The target is the bacterial PTS cellobiose transporter subunit IIA.

Target sequence: MAYTLHLEQVSFEIILHAGNARSSAMEALQHVKNNEYDSGNQKIQEAEAELLQAHQAQNRLLQKEAQGEGLSPNLLLIHAQDHLMTSMTVKDVAKEMIHLYQELRSGKQK

Starting nanobody, numbered sequentially along its chain: EVQLVESGGGLVQAGGSLRLFCAASGFTVSEYLMAWLRQAPGKRREWVAMIPGDGEIVYADSVKDRFTISRDNAKNTVSLQMNSLKPEDTAIYFCAALNYKPSTREAADIHWGQGTQVTVSS

In silico complex, binder last:
Amino acid sequence: MAYTLHLEQVSFEIILHAGNARSSAMEALQHVKNNEYDSGNQKIQEAEAELLQAHQAQNRLLQKEAQGEGLSPNLLLIHAQDHLMTSMTVKDVAKEMIHLYQELRSGKQK
Amino acid sequence: EVQLVESGGGLVQAGGSLRLFCAASGFTVSEYLMAWLRQAPGKRREWVAMIPGDGEIVYADSVKDRFTISRDNAKNTVSLQMNSLKPEDTAIYFCAALNYKPSTREAADIHWGQGTQVTVSS
């Protein structure tokens, strides 16, 4: 009856924090392209902190489900999960690209 | 066409009050989750208050008991009453709407206003 209201709040938090994480991961790549590796790594840490916040919002729903008070997912929550999963992927790829830039630039200076 | 326009920002001394307004067009504020967020220099935007379309108002711990979000359906506006302001409340304040209805063809997304500056001097 009133269960959809909690889903709106959690979905908003997930979308917000996932978006912040994606932005930070992309900023990390811009820093690395400019040889600013410390700033790039700091932006990855920021992205990871934002993803943790999104996961904590998700965990509130999982806890209710484990207690037998779970809510049926709706399209809004499914969309929020898409934001979270795609932002995690962008962050992981950005992290690997930072390592690739470091390896390529180290090899060229040999 | 969805638009959110904030107003009411300004300079205020610590301990003072301001009231922010968000005028919405292109949708009805009572049907969507509306939120106020703020962005301090060098930080990410953080939500401070949410008023769902139907449900309980939520505040961030840092503003609880000092800020009040409200909705005026006749004027299609959302407002934020900010009392006992502190220098750390200095930020650009944004009105936001979670645009989602089952009948829309667009994916869920957050719509933003352009923001209004609030500066709290010590």

Every structure and binding outcome described here is a computational prediction, not a measurement.

The first step makes the edit A35M in the binder's CDR1, and computed binding drops sharply. A35 rests against the target's F12, whereas the methionine variant cannot be placed reliably on the target. There is probably too little room beside that ring for a long side chain. The starting design remains the template, the best design so far, on which each step builds.

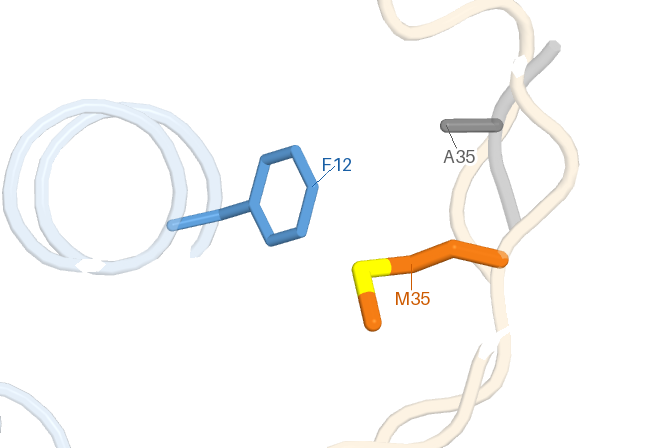
A35M beside target F12, with the old side chain in gray, the new one in orange and the target in blue. Only one of the repeated predictions is pictured each time, with dashes for its possible hydrogen bonds; only those that persist from model to model count as bonds in the text.

Step 2 combines L33Y, M50V and Y100L, one edit in each CDR, and the variant is predicted to bind much more weakly. In the template, L33 lies against target E8 and F12, M50 against target Q9 and F12, and Y100 against target L75 and L76. No dependable binding arrangement emerges for the variant, and the loss cannot be assigned to any one edit. All three are dropped.

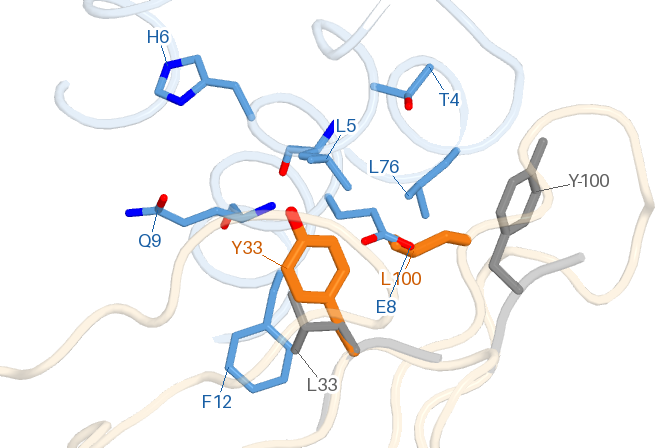
Y100L and L33Y, laid onto the template's pose, with target T4, L5, H6, E8, Q9, F12 and L76.

Step 3 pairs L33K with D54E in CDR2, and computed binding goes far down. D54 has no consistent partner, while L33 helps cover target F12. Lysine might seem a match for the target's nearby E8, but it would also bring a charge against a nonpolar ring. That explanation is tentative, since the variant's placement is uncertain and two residues change. The template stays.

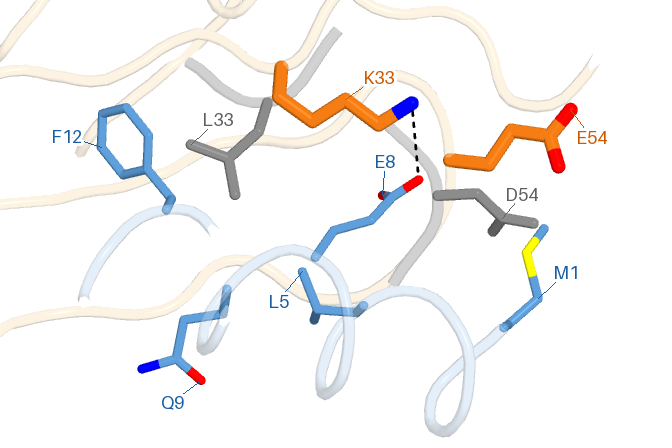
L33K and D54E with target M1, L5, E8, Q9 and F12.

In step 4, L33F alone is computed to be unfavorable. Phenylalanine is hydrophobic like leucine, yet the fit against target E8 and F12 gives way to a poorly defined complex. Size and shape therefore seem to matter here as well as hydrophobicity, and L33 is retained.

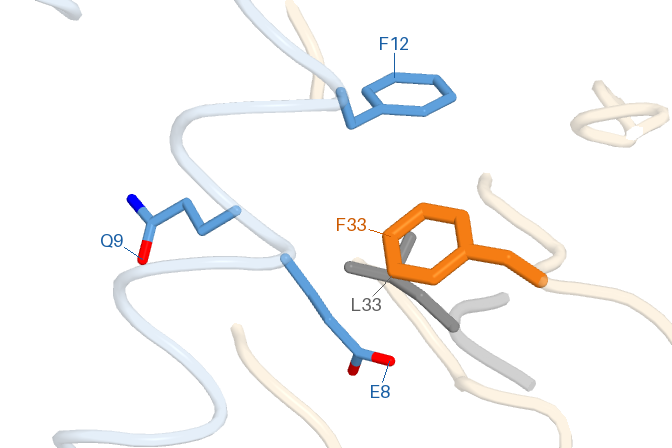
L33F next to target E8, Q9 and F12.

Step 5 introduces A35W and G55W, and predicted binding is much weaker. G55 in CDR2 makes no lasting contact, whereas A35 faces target F12, and the variant has no well-defined position on the target. Crowding at position 35 would agree with the methionine result, although losing a flexible loop glycine could also contribute. Neither edit is kept.

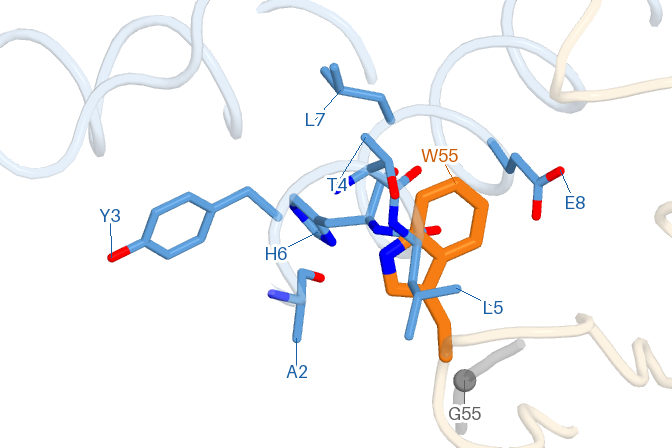
G55W, laid onto the template's pose, beside target residues A2 through E8.

With G53D, D54Q and Y100L in step 6, computed binding goes up. Y100 packs against target L75 and L76 and hydrogen-bonds to the L76 backbone; the smaller L100 meets target E8 instead. Elsewhere in CDR3, P102 now settles against target L76 and H79, and D109 against target H83. In CDR2, Q54 gains a faint touch on target E8, and D53 puts a negative charge near that same glutamate, which glycine only grazed.

Like charges repel, so the new CDR3 packing is a more plausible source of the gain than D53, although no edit is tested alone. All three enter the template.

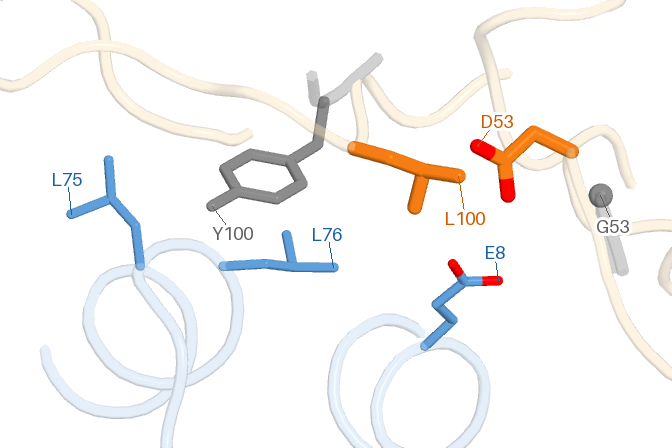
Y100L and G53D with target E8, L75 and L76.

Step 7 makes the CDR3 edit I110V, which is computed to be strongly unfavorable. I110 sits on target F12, I15 and L16, a hydrophobic patch on one face of a helix. Valine is only one carbon smaller, yet the variant yields no trustworthy complex. The full reach of isoleucine may be needed to fill this space, and I110 stays.

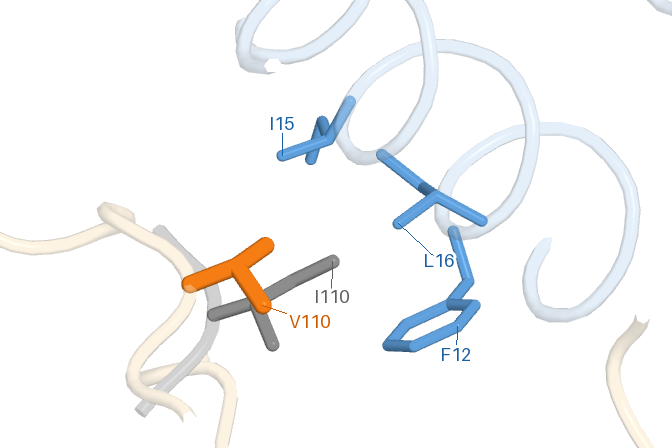
I110V at target F12, I15 and L16.

Step 8 brings together M50Y, E106A and I110L, and computed binding falls steeply. The binder's M50 and I110 both contact target F12, while E106 in CDR3 only brushes target H79. The variant's contacts cannot be read with confidence. Reshaping the side chains around that phenylalanine is a reasonable suspect, but the edits cannot be separated, and none is carried forward.

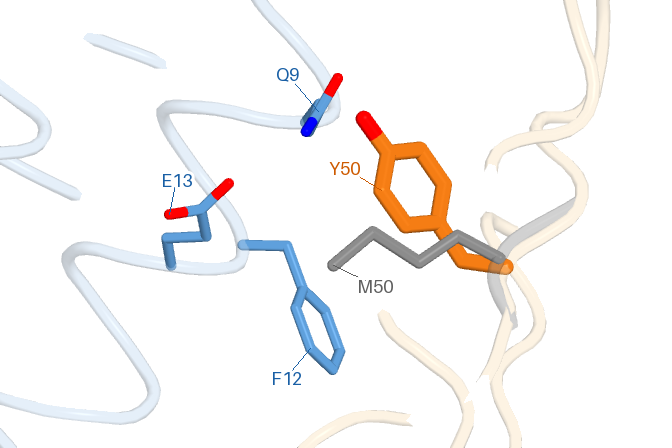
M50Y, laid onto the template's pose, with target Q9, F12 and E13.

After L100T and S103T in step 9, the nanobody is predicted to bind more tightly. T100 keeps leucine's contact with target E8 and also reaches target L76. With both a hydroxyl and a methyl group, threonine may suit this boundary between charged and nonpolar surface. Position 103 hydrogen-bonds to target H79 through its backbone before and after, and framework W47 gains packing on target E13. The contacts point toward position 100 without isolating it, and both edits join the template.

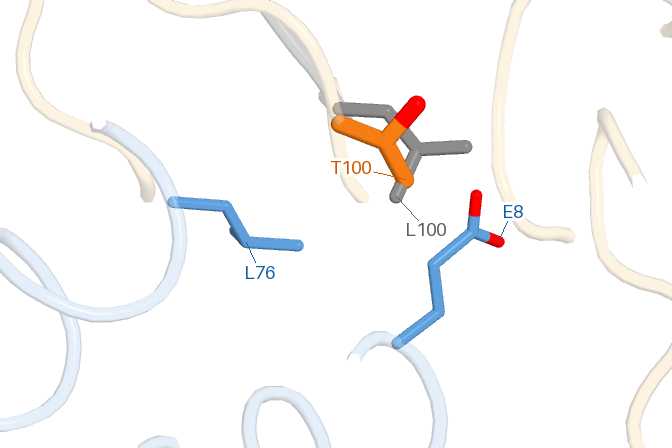
L100T with target E8 and L76.

Step 10 reverses a CDR3 charge with E106R, and computed binding goes down. The backbone hydrogen bond from position 106 moves from target H79 to H83. Binder D109 gains hydrogen bonds to both histidines, and W47 reaches target Q9. However, T100 leaves target E8, P102 leaves target L76, and T103 loses its bond to target H79. The loop appears to shift at a cost that the new bonds do not repay, so E106 remains.

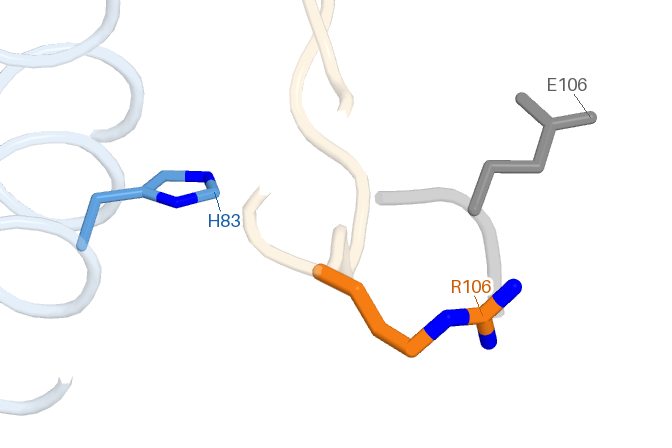
E106R near target H83, with the template binder laid onto the new pose.

In step 11, L98H is predicted to weaken binding greatly. L98 in CDR3 links two stretches of target helix, touching F12 and I15 on one and L76 on the other. With histidine, no credible docking is found. A rigid, polar ring is probably a poor match for these hydrophobic neighbors, and the template keeps its leucine.

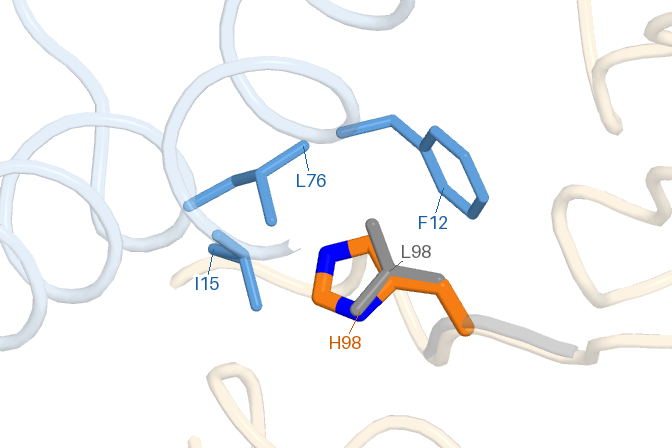
L98H, laid onto the template's pose, among target F12, I15 and L76.

Step 12 combines E56S and P102W, and the variant is computed to bind far more weakly. P102 lies against target L75, L76 and H79; tryptophan retains only the histidine, though it adds a hydrogen bond there. Binder L98 also loses target L76, T103 loses its bond to target H79, and framework R44 loses a salt bridge to target E50. In CDR2, serine scarcely reaches target L5, where E56 packs. The bulky ring may push CDR3 off the target's leucines, but either edit could contribute, and both are discarded.

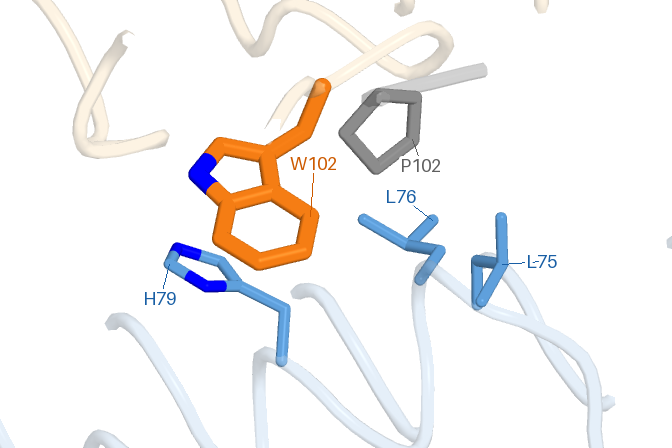
P102W beside target L75, L76 and H79.

Step 13 makes A35G and A107G, and computed binding declines by a wide margin. The edits remove the A35 methyl group from beside target F12 and trim A107 in CDR3, which only skims target H79. The resulting complex is too uncertain to interpret. A packing gap and a more flexible loop are both possible causes, and both alanines stay.

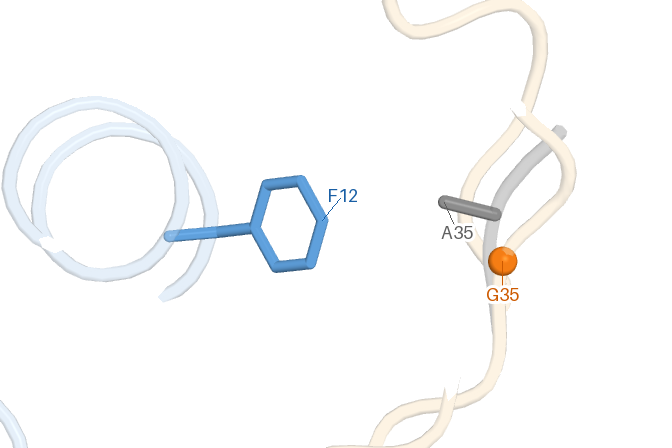
A35G next to target F12.

Step 14, the single CDR2 edit P52N, is computed to be favorable. Asparagine preserves proline's packing on target L5 and adds a hydrogen bond to target E8, which proline cannot donate. Binder W47 gains packing on target Q9 and a hydrogen bond to target E13, and E56 reaches target A2, while V58 gives up target Q9. A compact hydrogen-bond donor seems well suited to this acidic spot, and N52 becomes part of the template.

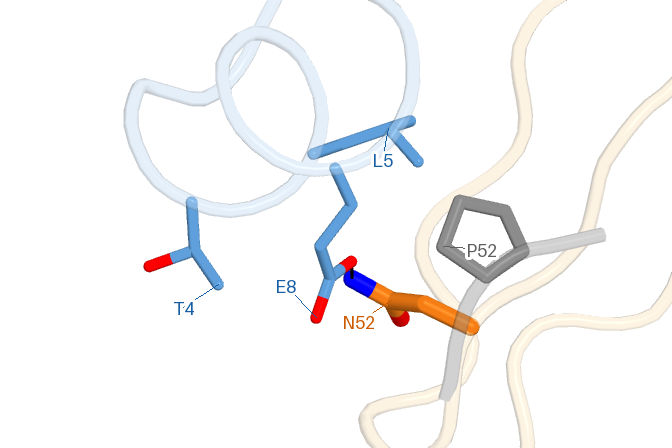
P52N with target T4, L5 and E8.

With I57L and I110L in step 15, the design is predicted to bind more weakly. Position 57 in CDR2 hardly meets target L5 in either form, and L110 touches the same target F12, I15 and L16 as isoleucine. The differences lie elsewhere: binder W112, E56 and V58 lose target L16, A2 and L5, respectively, although D109 gains a hydrogen bond to target H83. Altered branching may disturb neighboring side chains. The template is unchanged.

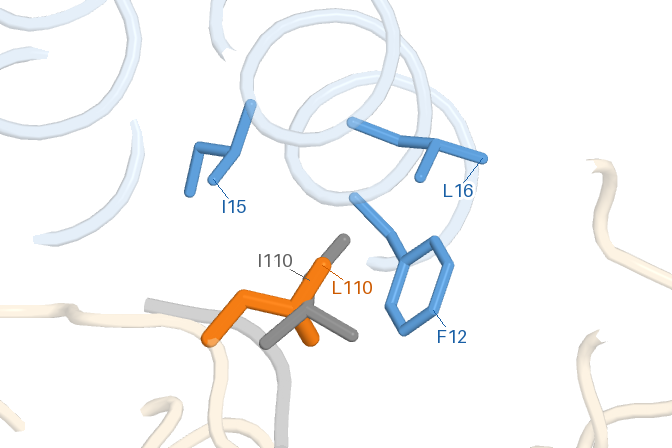
I110L against target F12, I15 and L16.

Step 16 introduces N52Y, V58L and A108E, and computed binding drops substantially. Y52 still packs on target L5, but trades the hydrogen bond to target E8 for packing there and bonds to the backbone of target L5 and Q9. Position 58 moves from target M1 and L5 to Q9. In CDR3, A108 packs on target H79 and bonds through its backbone to target H83, whereas E108 holds no stable contact. Binder L33 also loses target E8, and A96 loses target F12. The larger side chains seem to unseat the binder, and none is adopted.

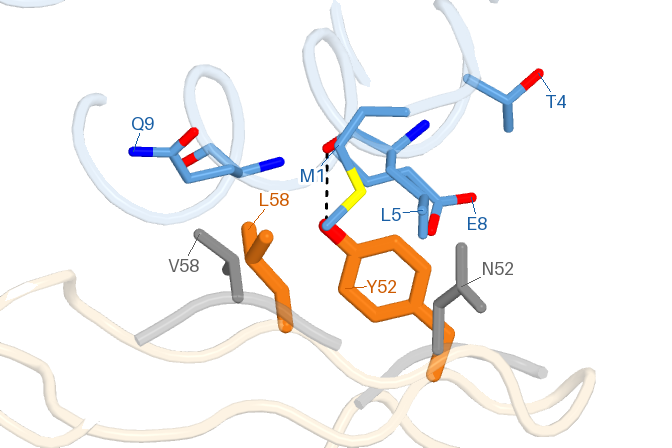
N52Y and V58L with target M1, T4, L5, E8 and Q9.

In step 17, V58Y with T100I is computed to be highly unfavorable. Tyrosine leaves valine's partners, target M1 and L5, to pack on target H6 and Q9 and hydrogen-bond to E8. I100 keeps target L76 but loses E8. Binder N52 and E56 both come away from target L5, and E56 ends up near the like charge of target E8. CDR2 appears displaced from the target's N-terminal end, though the share of each edit is unknown. V58 and T100 are retained.

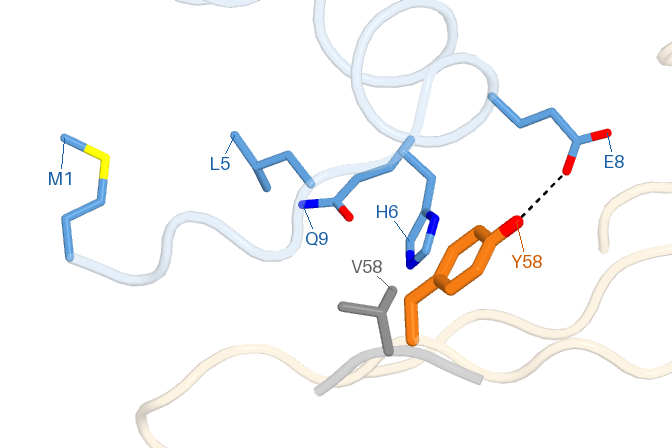
V58Y among target M1, L5, H6, E8 and Q9.

Step 18 makes I57Y, A96L and D109N, and predicted binding goes down. Position 57 still only grazes target L5, and N109 hydrogen-bonds to target H83, where aspartate packs. At the base of CDR3, L96 contacts target F12 as alanine does, but framework L37 loses that ring and W47 loses its bond to target E13. The larger residue at 96 may displace its neighbor, though it is not tested alone. These edits are set aside.

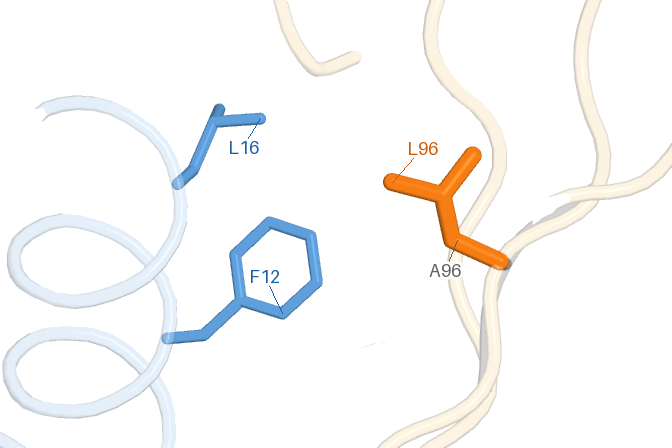
A96L near target F12 and L16.

Step 19 makes L98D, and the nanobody is predicted to bind much more weakly. Of leucine's partners, target F12, I15 and L76, aspartate keeps only F12. Binder P102 also loses target L75 and L76, and E56 loses target A2. As with histidine, a polar group seems ill suited to this hydrophobic site, so L98 stays.

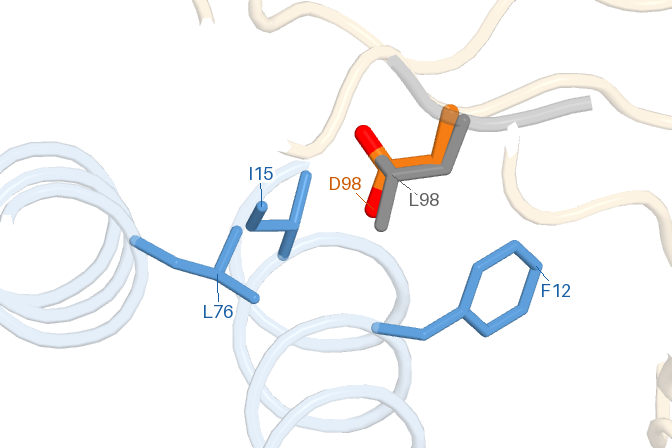
L98D with target F12, I15 and L76.

The best design overall is the template from step 14, which carries P52N, G53D, D54Q, Y100T and S103T. It is predicted to bind much more tightly than the start, with moderate confidence in the modelled interface.

Final sequence: EVQLVESGGGLVQAGGSLRLFCAASGFTVSEYLMAWLRQAPGKRREWVAMINDQGEIVYADSVKDRFTISRDNAKNTVSLQMNSLKPEDTAIYFCAALNTKPTTREAADIHWGQGTQVTVSS

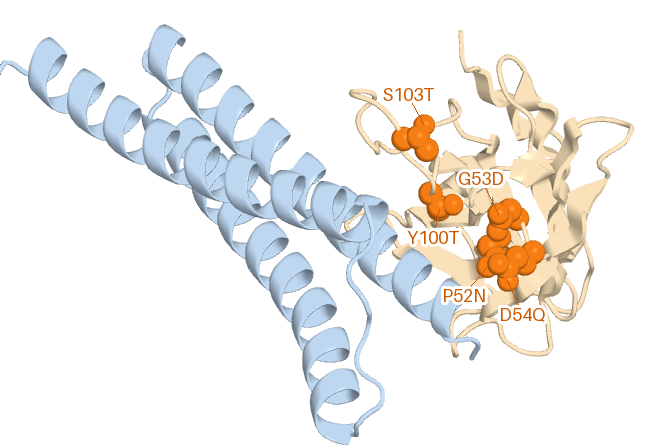
The whole final complex, with the target in pale blue, the binder in pale orange and the side chains that differ from the start as orange spheres.

For this target, the predictions favor a closely fitted hydrophobic surface around its F12, I15 and L16. The binder supplies it with L33, L37, M50, L98, I110 and W112, together with small alanines at 35 and 96. Beside this core, they favor compact polar residues near target E8, with asparagine at 52 and, on less direct evidence, threonine at 100. Binder W47 engages target Q9 and E13, E56 and V58 cover the target's N-terminal end, and P102, A108 and D109 lie along the target helix bearing L75, L76, H79 and H83.

The clearest things to avoid, judged from single edits, are a long side chain at binder position 35, an aromatic ring at 33, polar or charged groups at 98, a shorter side chain at 110 and arginine at 106. Combined edits also caution against bulk at 52, 58, 102 and 108. Added hydrogen bonds tend to accompany tighter predicted binding only when the surrounding hydrophobic packing is preserved.